Side-chain swaps in a nanobody against UPF0102 protein MAMT_02202

The target is UPF0102 protein MAMT_02202 from Verrucomicrobiota, possibly a single domain of it: MSLVSLLFGRPWRKNCELGRWGEREAARFLRRKGYRVLLRNVRIGGGEIDLVCRDASVLVFVEVKTRSSTEYGEPAEAVDAEKRARLVRAAYAYLEELGREEVTYRFDIVEVLAEVQAKHRIRLLSNAFGPP

The starting nanobody, numbered sequentially rather than by an antibody scheme, is: QVQLQESGGGLVQAGGSLRLSCAASGSVSGIYNMGWYRQAPGKEREQVAGIYTDGSTKYADSVKGRFTISRDNDTVYLQMNSLKPEDTAVYYCAAYKYDGGGLHKMRIYWGQGTQVTVSS

A model of the two together, with the target as the first chain:
Amino acid sequence: MSLVSLLFGRPWRKNCELGRWGEREAARFLRRKGYRVLLRNVRIGGGEIDLVCRDASVLVFVEVKTRSSTEYGEPAEAVDAEKRARLVRAAYAYLEELGREEVTYRFDIVEVLAEVQAKHRIRLLSNAFGPP
Amino acid sequence: QVQLQESGGGLVQAGGSLRLSCAASGSVSGIYNMGWYRQAPGKEREQVAGIYTDGSTKYADSVKGRFTISRDNDTVYLQMNSLKPEDTAVYYCAAYKYDGGGLHKMRIYWGQGTQVTVSS
């Protein structure tokens, strides 16, 4: 039985609860890596940023992708480029609100794979993509 | 590196219109968004409007329906209609430049400002 099934019941229960769990696990993981998590679920500029973090002097915009073990091998969605564009717009809107004259920043992806055991798999792809 | 030249400010009666323009020159590659800010005496600078390379726009609530931002390459315009005395301020053009590479950098460039005065 997967960790998702234990926490949320049968495998058919809401994927939004898996996503919220995955974001909490990603934040915990990033803090252990020395990131400071500043904000979660920022909606701005017509998009959403899952986590806004600082890694030393660098501002980091994080996309969290959460999968259960039963979802291994799902094909890439046709809208990946559009989702990235919305994240970039949201990040740039955030940078505008910050109001600093110069900011060093990047985009990271955290993949969280939920498993039944006490330890799930988390993979960090640092600097995963650049500006458009 | 980037120079912003503003024009179009001046004195106008309440209810009137003005059109501001701002031309960017110099190292203009990498400018993703441009916009207008304003600062009235004794107040903090606030964003009035912004426009991105994909044509999307944003406006402060206080100017929605009255102001229109537009962009032609590296020149940005602000059409200001139905002007109110509360719109009196120095208006600043801003350009946001994003540099690629190993570490990404965002930098803001500002114009010198142009005075808009709306008389009652």
């Amino acid at each position: 039985m997967s960790l998702v099934s234990l926490l949320f019941g049968r495998p058919w229960r809401k994927n939004c609860e898996l996503g919220r769990w995955g974001e909490r696990e990603a934040a915990r993981f990033l803090r252990r890596k020395g990131y400071r998590v500043l904000l979660r679920n920022v909606r701005i500029g017509g998009g959403e940023i899952d986590l806004v973090c600082r890694d030393a002097s660098v501002l980091v915009f994080v996309e969290v992708k959460t999968r259960s073990s039963t979802e291994y091998g799902e094909p890439a969605e046709a809208v990946d480029a559009e989702k990235r564009a919305r994240l970039v717009r949201a990040a740039y809107a955030y940078l505008e609100e910050l109001g600093r004259e110069e900011v060093t920043y990047r985009f990271d992806i955290v993949e969280v794979l939920a498993e039944v055991q006490a330890k799930h798999r988390i993979r960090l792809l640092s600097n995963a993509f650049g500006p458009p | 590196q980037v120079q912003l030249q503003e024009s179009g400010g001046g004195l106008v009666q309440a209810g009137g219109s003005l059109r501001l323009s701002c031309a960017a020159s110099g190292s203009v590659s990498g400018i993703y968004n441009m916009g207008w800010y304003r600062q009235a005496p004794g107040k903090e600078r606030e964003q009035v409007a912004g426009i991105y390379t994909d044509g999307s726009t944003k406006y402060a609530d206080s100017v929605k329906g009255r102001f229109t931002i537009s962009r032609d390459n590296d020149t940005v315009y602000l059409q200001m209609n139905s002007l109110k005395p509360e719109d009196t301020a120095v208006y600043y053009c801003a350009a946001y430049k994003y540099d690629g590479g190993g570490l990404h950098k965002m930098r803001i460039y500002w114009g010198q400002g142009t005075q808009v005065t709306v008389s009652s």

All structures and binding changes described here are computational predictions, not experimental observations.

1. The swap p.His104Leu, in CDR3, gives a better predicted binder than the starting design. The binder's His104 pairs backbone to backbone with the target's strand residue Tyr105, lies against target Tyr105, Arg106, Gly130 and Pro131, and hydrogen-bonds to target Asn127. Leucine keeps the backbone pairing and sits among target Tyr105, Phe107 and Pro131. The Asn127 bond goes, as do the links from binder Asn33 to target Glu96 and from binder Met106 to target Tyr105. I infer that this patch of rings suits a compact hydrophobic side chain better than a polar imidazole. Leu104 is carried forward.

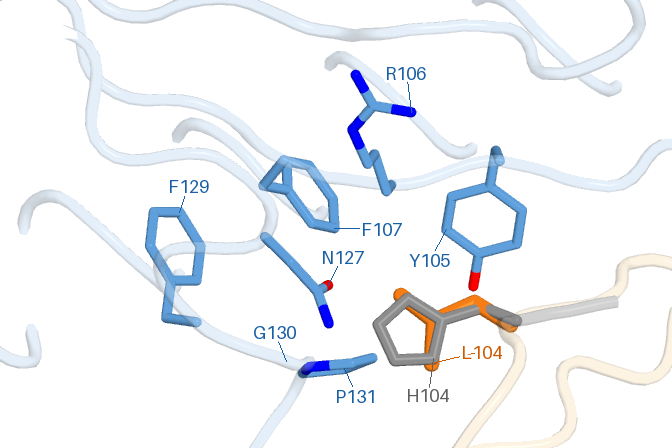
The p.His104Leu site with target Tyr105, Phe107, Asn127 and Pro131, showing the old side chain in gray, the new one in orange and target residues in blue. These views use one predicted model apiece and draw its polar contacts as dashes; some don't hold up in repeat predictions, and the text doesn't count them.

2. With p.Tyr52Glu/p.Tyr98Trp, the candidate is a far poorer predicted binder than the best design so far. It has no reliable placement on the target, so only the old contacts can guide us. The binder's Tyr52, in CDR2, rests on the target's helical Glu96 and hydrogen-bonds to it. Its Tyr98, in CDR3, touches target Tyr92, Leu95 and Tyr105 and bonds to the Tyr92 backbone. Glutamate would set one negative charge beside another, and tryptophan might crowd the helix, but either could be responsible.

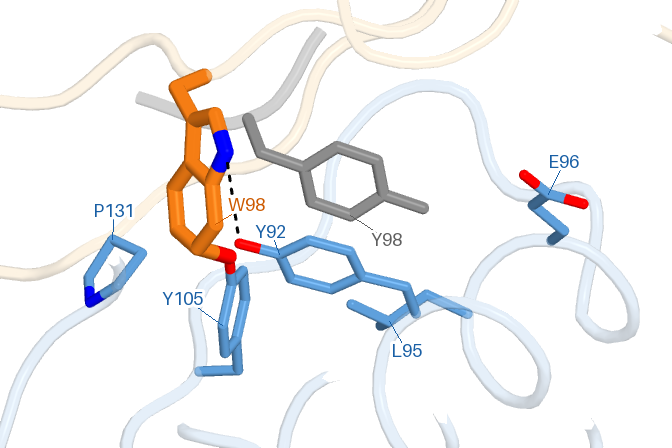
The p.Tyr98Trp site with target Tyr92, Leu95, Glu96 and Tyr105.

3. The pair p.Tyr52Asp/p.Arg107Lys also yields a much poorer predicted binder, again with an uncertain pose. Aspartate would bring an acid toward target Glu96 in place of a hydrogen-bonding ring. The binder's Arg107, in CDR3, lies along the target's strand residue Glu102 and forms a salt bridge with it. Lysine keeps the charge but lacks the flat guanidinium group that can engage both carboxylate oxygens. Charge repulsion is a plausible cause, though the two swaps cannot be separated.

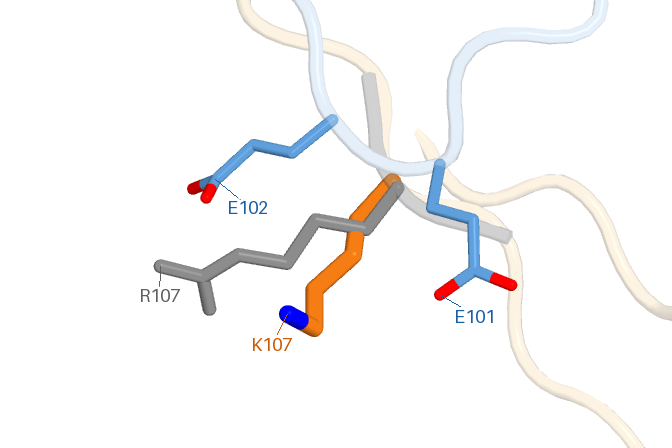
The p.Arg107Lys site with target Glu101 and Glu102, with the variant laid onto the earlier design's pose.

4. A far poorer predicted binder results from p.Tyr32Val/p.Leu104Phe, and its binding arrangement is unresolved. In the best design so far, the binder's CDR1 residue Tyr32 leans on target Tyr92, which valine may be too short to reach. Phenylalanine at binder position 104 stays hydrophobic, but is larger and more rigid than leucine. It may fit badly among target Tyr105, Phe107 and Pro131, although without a trustworthy structure that remains conjecture.

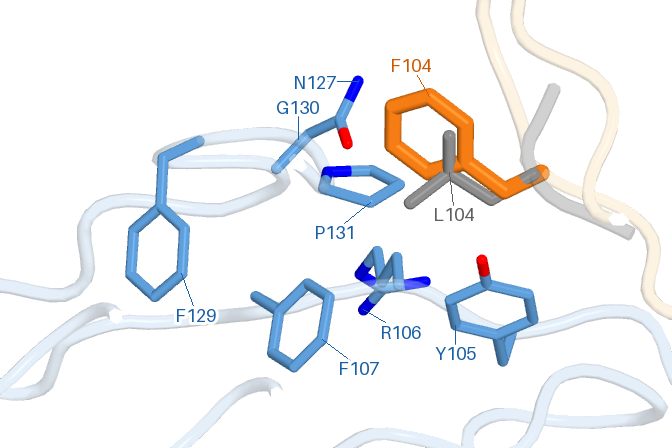
The p.Leu104Phe site with target Tyr105, Phe107 and Pro131.

5. Making p.Met106Leu/p.Ile108Gln in CDR3 leaves a much poorer predicted binder that cannot be docked with confidence. Both original residues make backbone hydrogen bonds to the target, Met106 with target Val103 and Ile108 with target Glu101. Their side chains lie against those same partners, and the methionine also reaches target Leu95. Leucine changes the shape of one hydrophobic contact, while glutamine replaces a nonpolar, strand-favoring residue with a flexible polar one. Either might unsettle the backbone pairing.

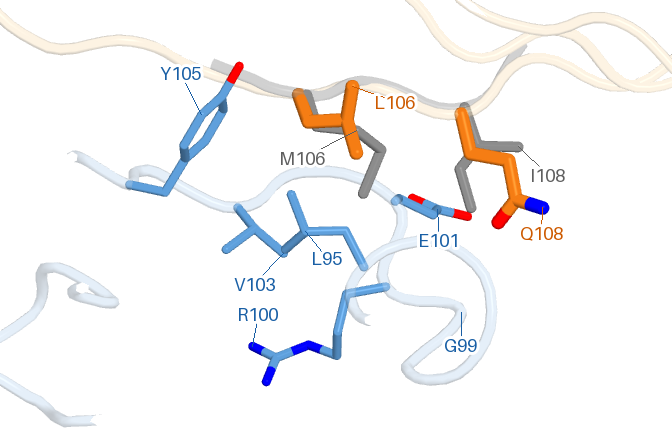
The p.Met106Leu/p.Ile108Gln sites with target Leu95, Glu101, Val103 and Tyr105.

6. The candidate carrying p.Tyr32Gln/p.Arg107Phe is a far poorer predicted binder. Its Gln32 only grazes target Tyr92, and its Phe107 still lies against target Glu102 but cannot form the salt bridge. The binder's Asn33 and Tyr98 gain hydrogen bonds to target Glu96, while its framework residues Gln47 and Trp110 lose theirs to target Glu96 and Glu101, respectively. Leaving an acid beside a nonpolar ring is probably costly, though the reduced contact at position 32 may contribute.

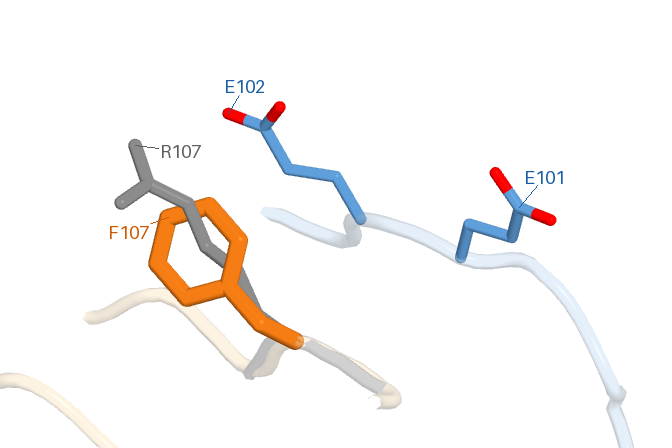
The p.Arg107Phe site with target Glu101 and Glu102.

7. On its own, p.Tyr32Trp makes neither a better nor a poorer predicted binder to any clear degree. The indole rests on target Tyr92, as the tyrosine does. The binder's Asn33 gains contact and a hydrogen bond with target Glu96, and its Asp54 gains a salt bridge with target Arg89, while its Gln47 lets go of Glu96. The position evidently accepts a larger ring without profiting from it, and the swap is not kept.

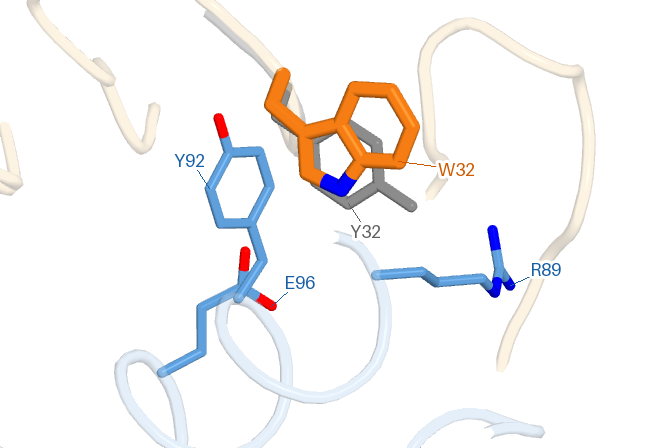
The p.Tyr32Trp site with target Arg89, Tyr92 and Glu96.

8. Predicted binding stays about level with p.Tyr98Ile. Isoleucine still touches target Tyr92, but gives up the bond to its backbone and the contacts with target Leu95 and Tyr105. Elsewhere, binder Tyr32 and Asn33 pick up hydrogen bonds to target Glu96, and binder Lys105 meets target Thr104. The binder's Gln47 and Trp110 lose their hydrogen bonds, and its Met106 side chain leaves target Val103. These shifts may cancel, and a ring at position 98 appears dispensable. The best design so far retains Tyr98.

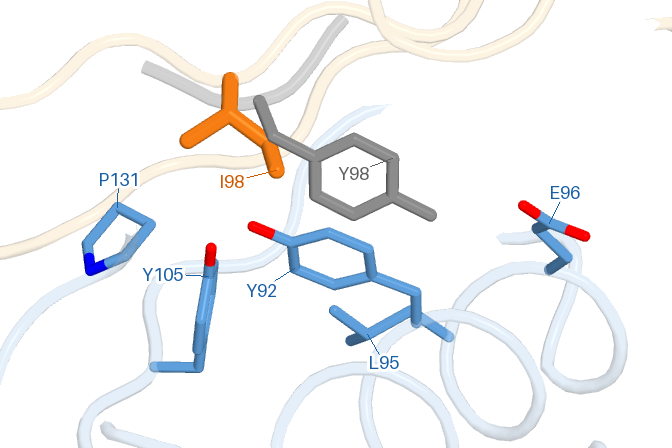
The p.Tyr98Ile site with target Tyr92, Leu95, Glu96 and Tyr105.

9. Introducing p.Tyr96Trp/p.Leu103Gln into CDR3 produces a better predicted binder. The partners are unchanged: binder residue 96 lies against target Glu96, and binder residue 103 against the target's strand residue Thr104. The contacts therefore do not explain the gain. An indole could cover more of the glutamate, and an amide could suit the threonine's polar surface, but neither swap is tested alone. Both enter the best design so far.

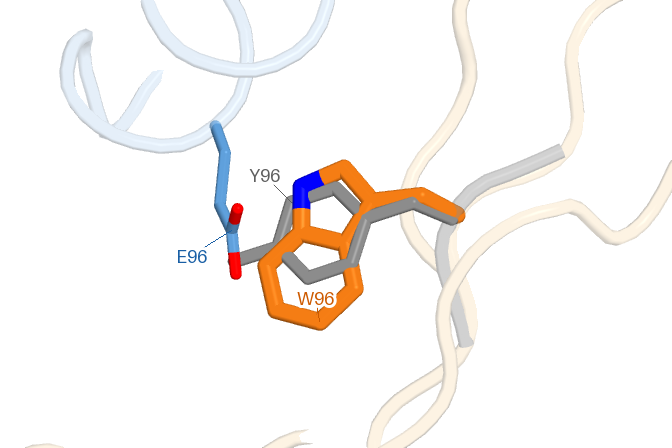
The p.Tyr96Trp site with target Glu96.

10. The combination p.Asn33Phe/p.Trp96Gln is a much poorer predicted binder. The binder's Asn33, in CDR1, hydrogen-bonds to target Glu96 in the best design so far, whereas phenylalanine can only press against it. Binder Gln96 still touches that glutamate, with a much narrower side chain than tryptophan. The loss could reflect a missing polar partner, reduced aromatic cover or both.

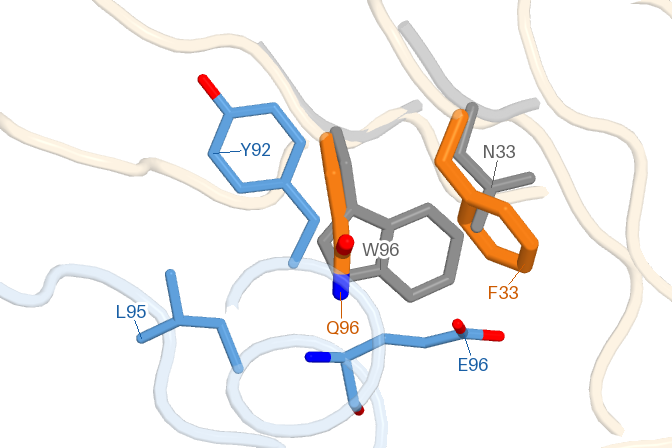
The p.Asn33Phe/p.Trp96Gln sites with target Tyr92, Leu95 and Glu96.

11. With p.Tyr32Phe/p.Met106Phe we get a better predicted binder. The binder's Phe32 no longer holds a consistent contact with target Tyr92. Its Phe106 keeps the backbone bond to target Val103 and the contact with target Leu95, and trades side-chain contact with Val103 for target Glu96 and Tyr105. The ring thus spans the target's helix and strand. That broader packing is an attractive explanation, though the paired change prevents assigning credit. Both swaps are carried forward.

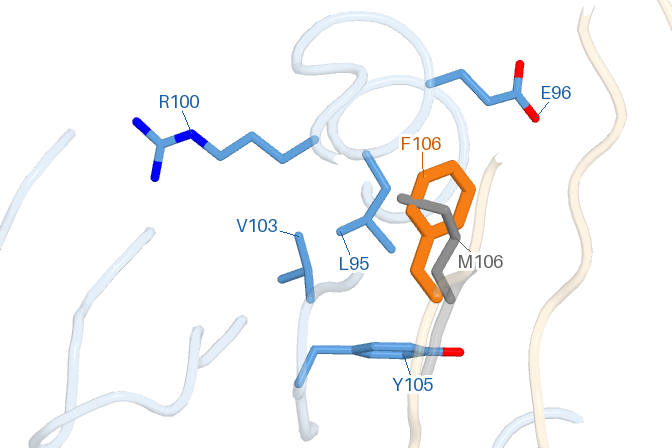
The p.Met106Phe site with target Leu95, Glu96, Val103 and Tyr105.

12. The swaps p.Tyr52Leu/p.Trp96Phe make a far poorer predicted binder. In the best design so far, the binder's Tyr52 and Trp96 now both cover target Glu96 and hydrogen-bond to it. Leu52 makes no lasting contact, and Phe96 touches the glutamate but has no donor. The binder's Tyr37 also loses its bond to the Glu96 backbone, its Gln47 a hydrogen bond and its Lys58 a salt bridge to the same residue, with only binder Asn33 gaining a bond. The likely cost is a carboxylate stripped of most of its polar partners.

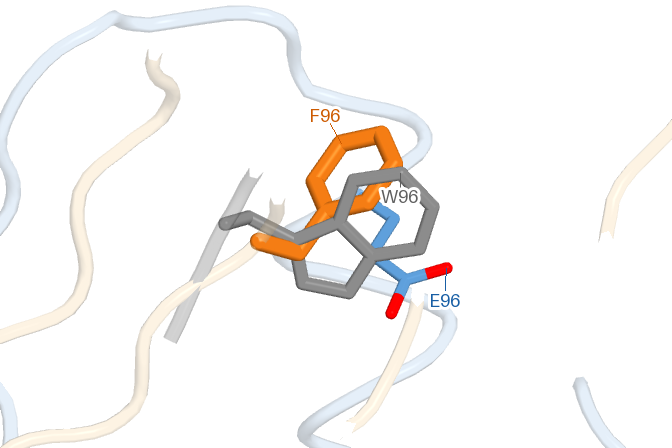
The p.Trp96Phe site with target Glu96.

13. After p.Gly30Ser/p.Gly100Ser, the candidate is an essentially equivalent predicted binder. These binder positions, in CDR1 and CDR3, stay out of regular contact with the target as either glycine or serine. The loops seem to tolerate the small added side chains, which find nothing to engage. The glycines stay.

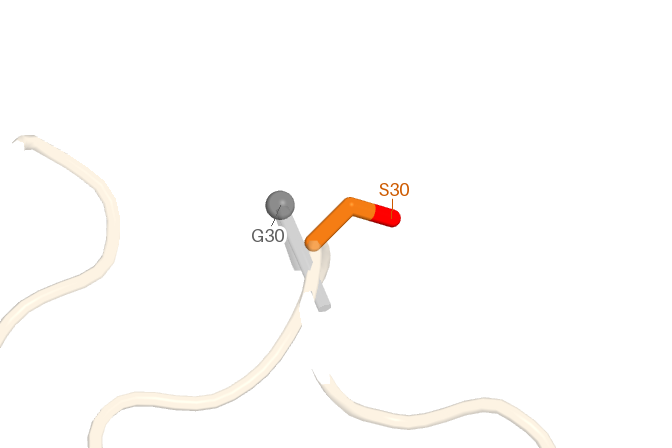
The p.Gly30Ser site, with no target residue near enough to be drawn.

14. A much poorer predicted binder comes from p.Arg107His/p.Ile108Lys. The binder's His107 touches target Glu102 without arginine's salt bridge. Its Lys108 keeps the contact and backbone pairing with target Glu101, and reaches target Glu96 and Leu98, bonding to their backbones. However, the contacts that binder Ile108 and Trp110 make with the target's loop residue Gly99 disappear. The new hydrogen bonds apparently cannot repay the lost ion pair and packing.

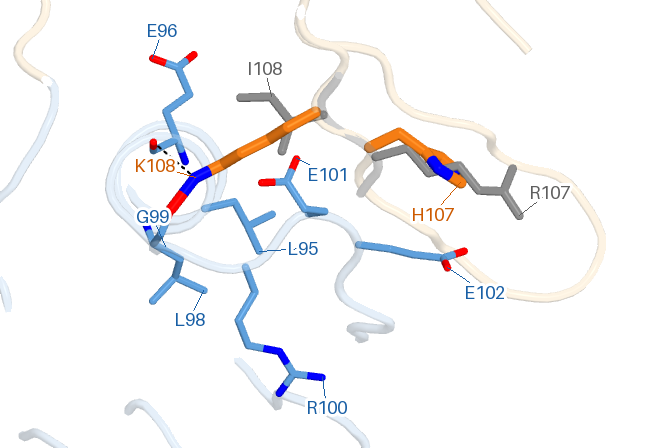
The p.Arg107His/p.Ile108Lys sites with target Glu96, Leu98, Gly99, Glu101 and Glu102.

15. Applying p.Tyr98Trp/p.Phe106Tyr gives a far poorer predicted binder, with no dependable pose. Beforehand, the binder's Tyr98 lies on target Tyr92 and hydrogen-bonds to target Glu96, while its Phe106 fits against target Leu95, Glu96 and Tyr105. Both replacements add bulk, and the new hydroxyl at 106 might be buried without a partner. Trp98 also appears in candidate 2, which raises suspicion of it, but it is never tested alone.

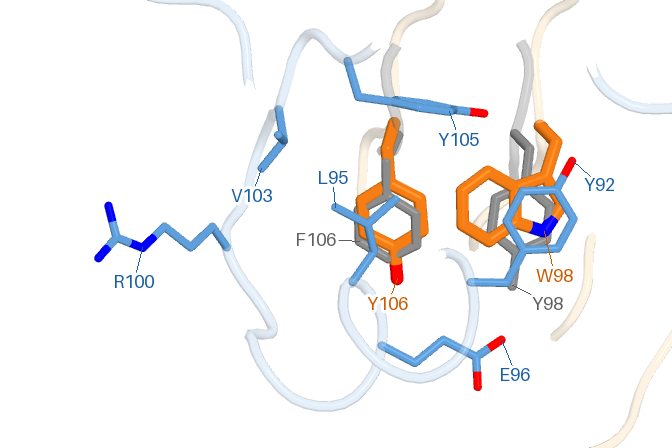
The p.Tyr98Trp/p.Phe106Tyr sites with target Tyr92, Leu95, Glu96 and Tyr105.

16. The candidate with p.Tyr52Ser/p.Trp96Tyr is a much poorer predicted binder. Its Ser52 has a hydroxyl but falls short of the target, and its Tyr96 touches target Glu96 without tryptophan's hydrogen bond. The binder's Tyr37 and Gln47 lose their bonds to Glu96, and its Trp110 leaves target Gly99. New contacts from binder Phe32 to target Tyr92 and binder Asn33 to target Glu96 do not compensate. Since Tyr96 supports a defined interface in earlier designs, I suspect the loss of Tyr52, although reversing the tryptophan swap may cost something too.

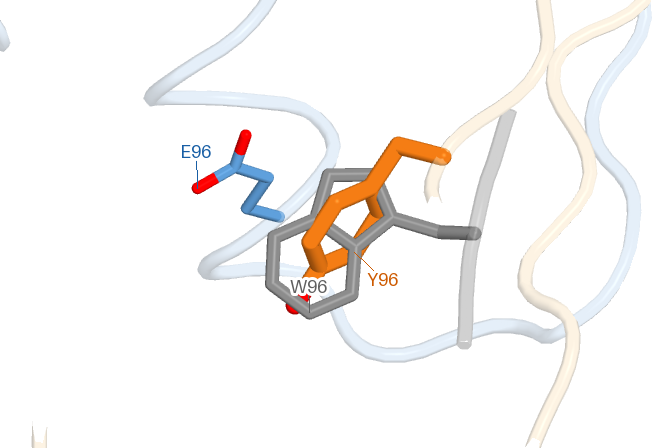
The p.Trp96Tyr site with target Glu96.

The overall best is candidate 11, which carries p.Tyr32Phe/p.Tyr96Trp/p.Leu103Gln/p.His104Leu/p.Met106Phe. It is a far better predicted binder than the start, with a confidently modelled interface.

Its sequence is: QVQLQESGGGLVQAGGSLRLSCAASGSVSGIFNMGWYRQAPGKEREQVAGIYTDGSTKYADSVKGRFTISRDNDTVYLQMNSLKPEDTAVYYCAAWKYDGGGQLKFRIYWGQGTQVTVSS

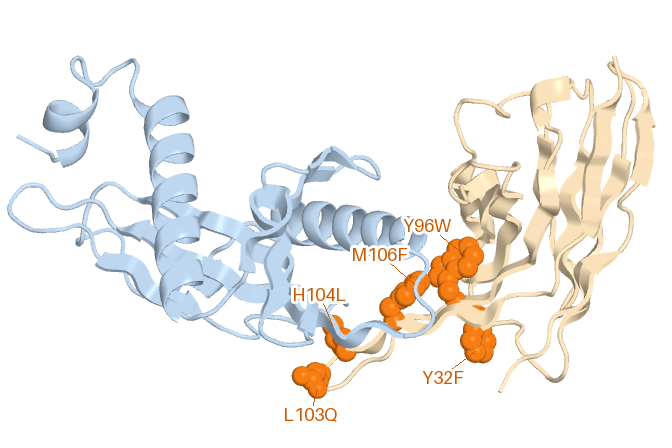
The whole final complex, with the target in pale blue, the binder in pale orange and side chains that differ from the start as orange spheres.

The predictions favor a binder that surrounds the target's helical Glu96 with rings and hydrogen-bond donors. The binder's Tyr52 and Trp96 supply both, supported by its Gln47, Lys58 and Tyr98, while its Tyr37 holds the Glu96 backbone. They also favor a CDR3 that runs along the target's strand and adjoining loop, with binder residues 104, 106 and 108 bonded through their backbones to target Tyr105, Val103 and Glu101.

Along that stretch, the favored binder side chains are leucine at 104 against target Tyr105, Phe107 and Pro131, phenylalanine at 106 between helix and strand, arginine at 107 for target Glu102, and isoleucine at 108 against target Gly99 and Glu101. Glutamine suits binder position 103, beside target Thr104. There is more latitude at binder position 32, which accepts several aromatics, at 98, which accepts isoleucine, and at 30 and 100, which accept serine.

The predictions argue against replacing the binder's Tyr52, especially with an acid, removing donors around target Glu96, giving up Arg107, putting a polar residue at 108, or adding bulk beyond Tyr98, Leu104 and Phe106. These cautions all come from paired swaps, so each is less certain for an individual residue than for the combination tested.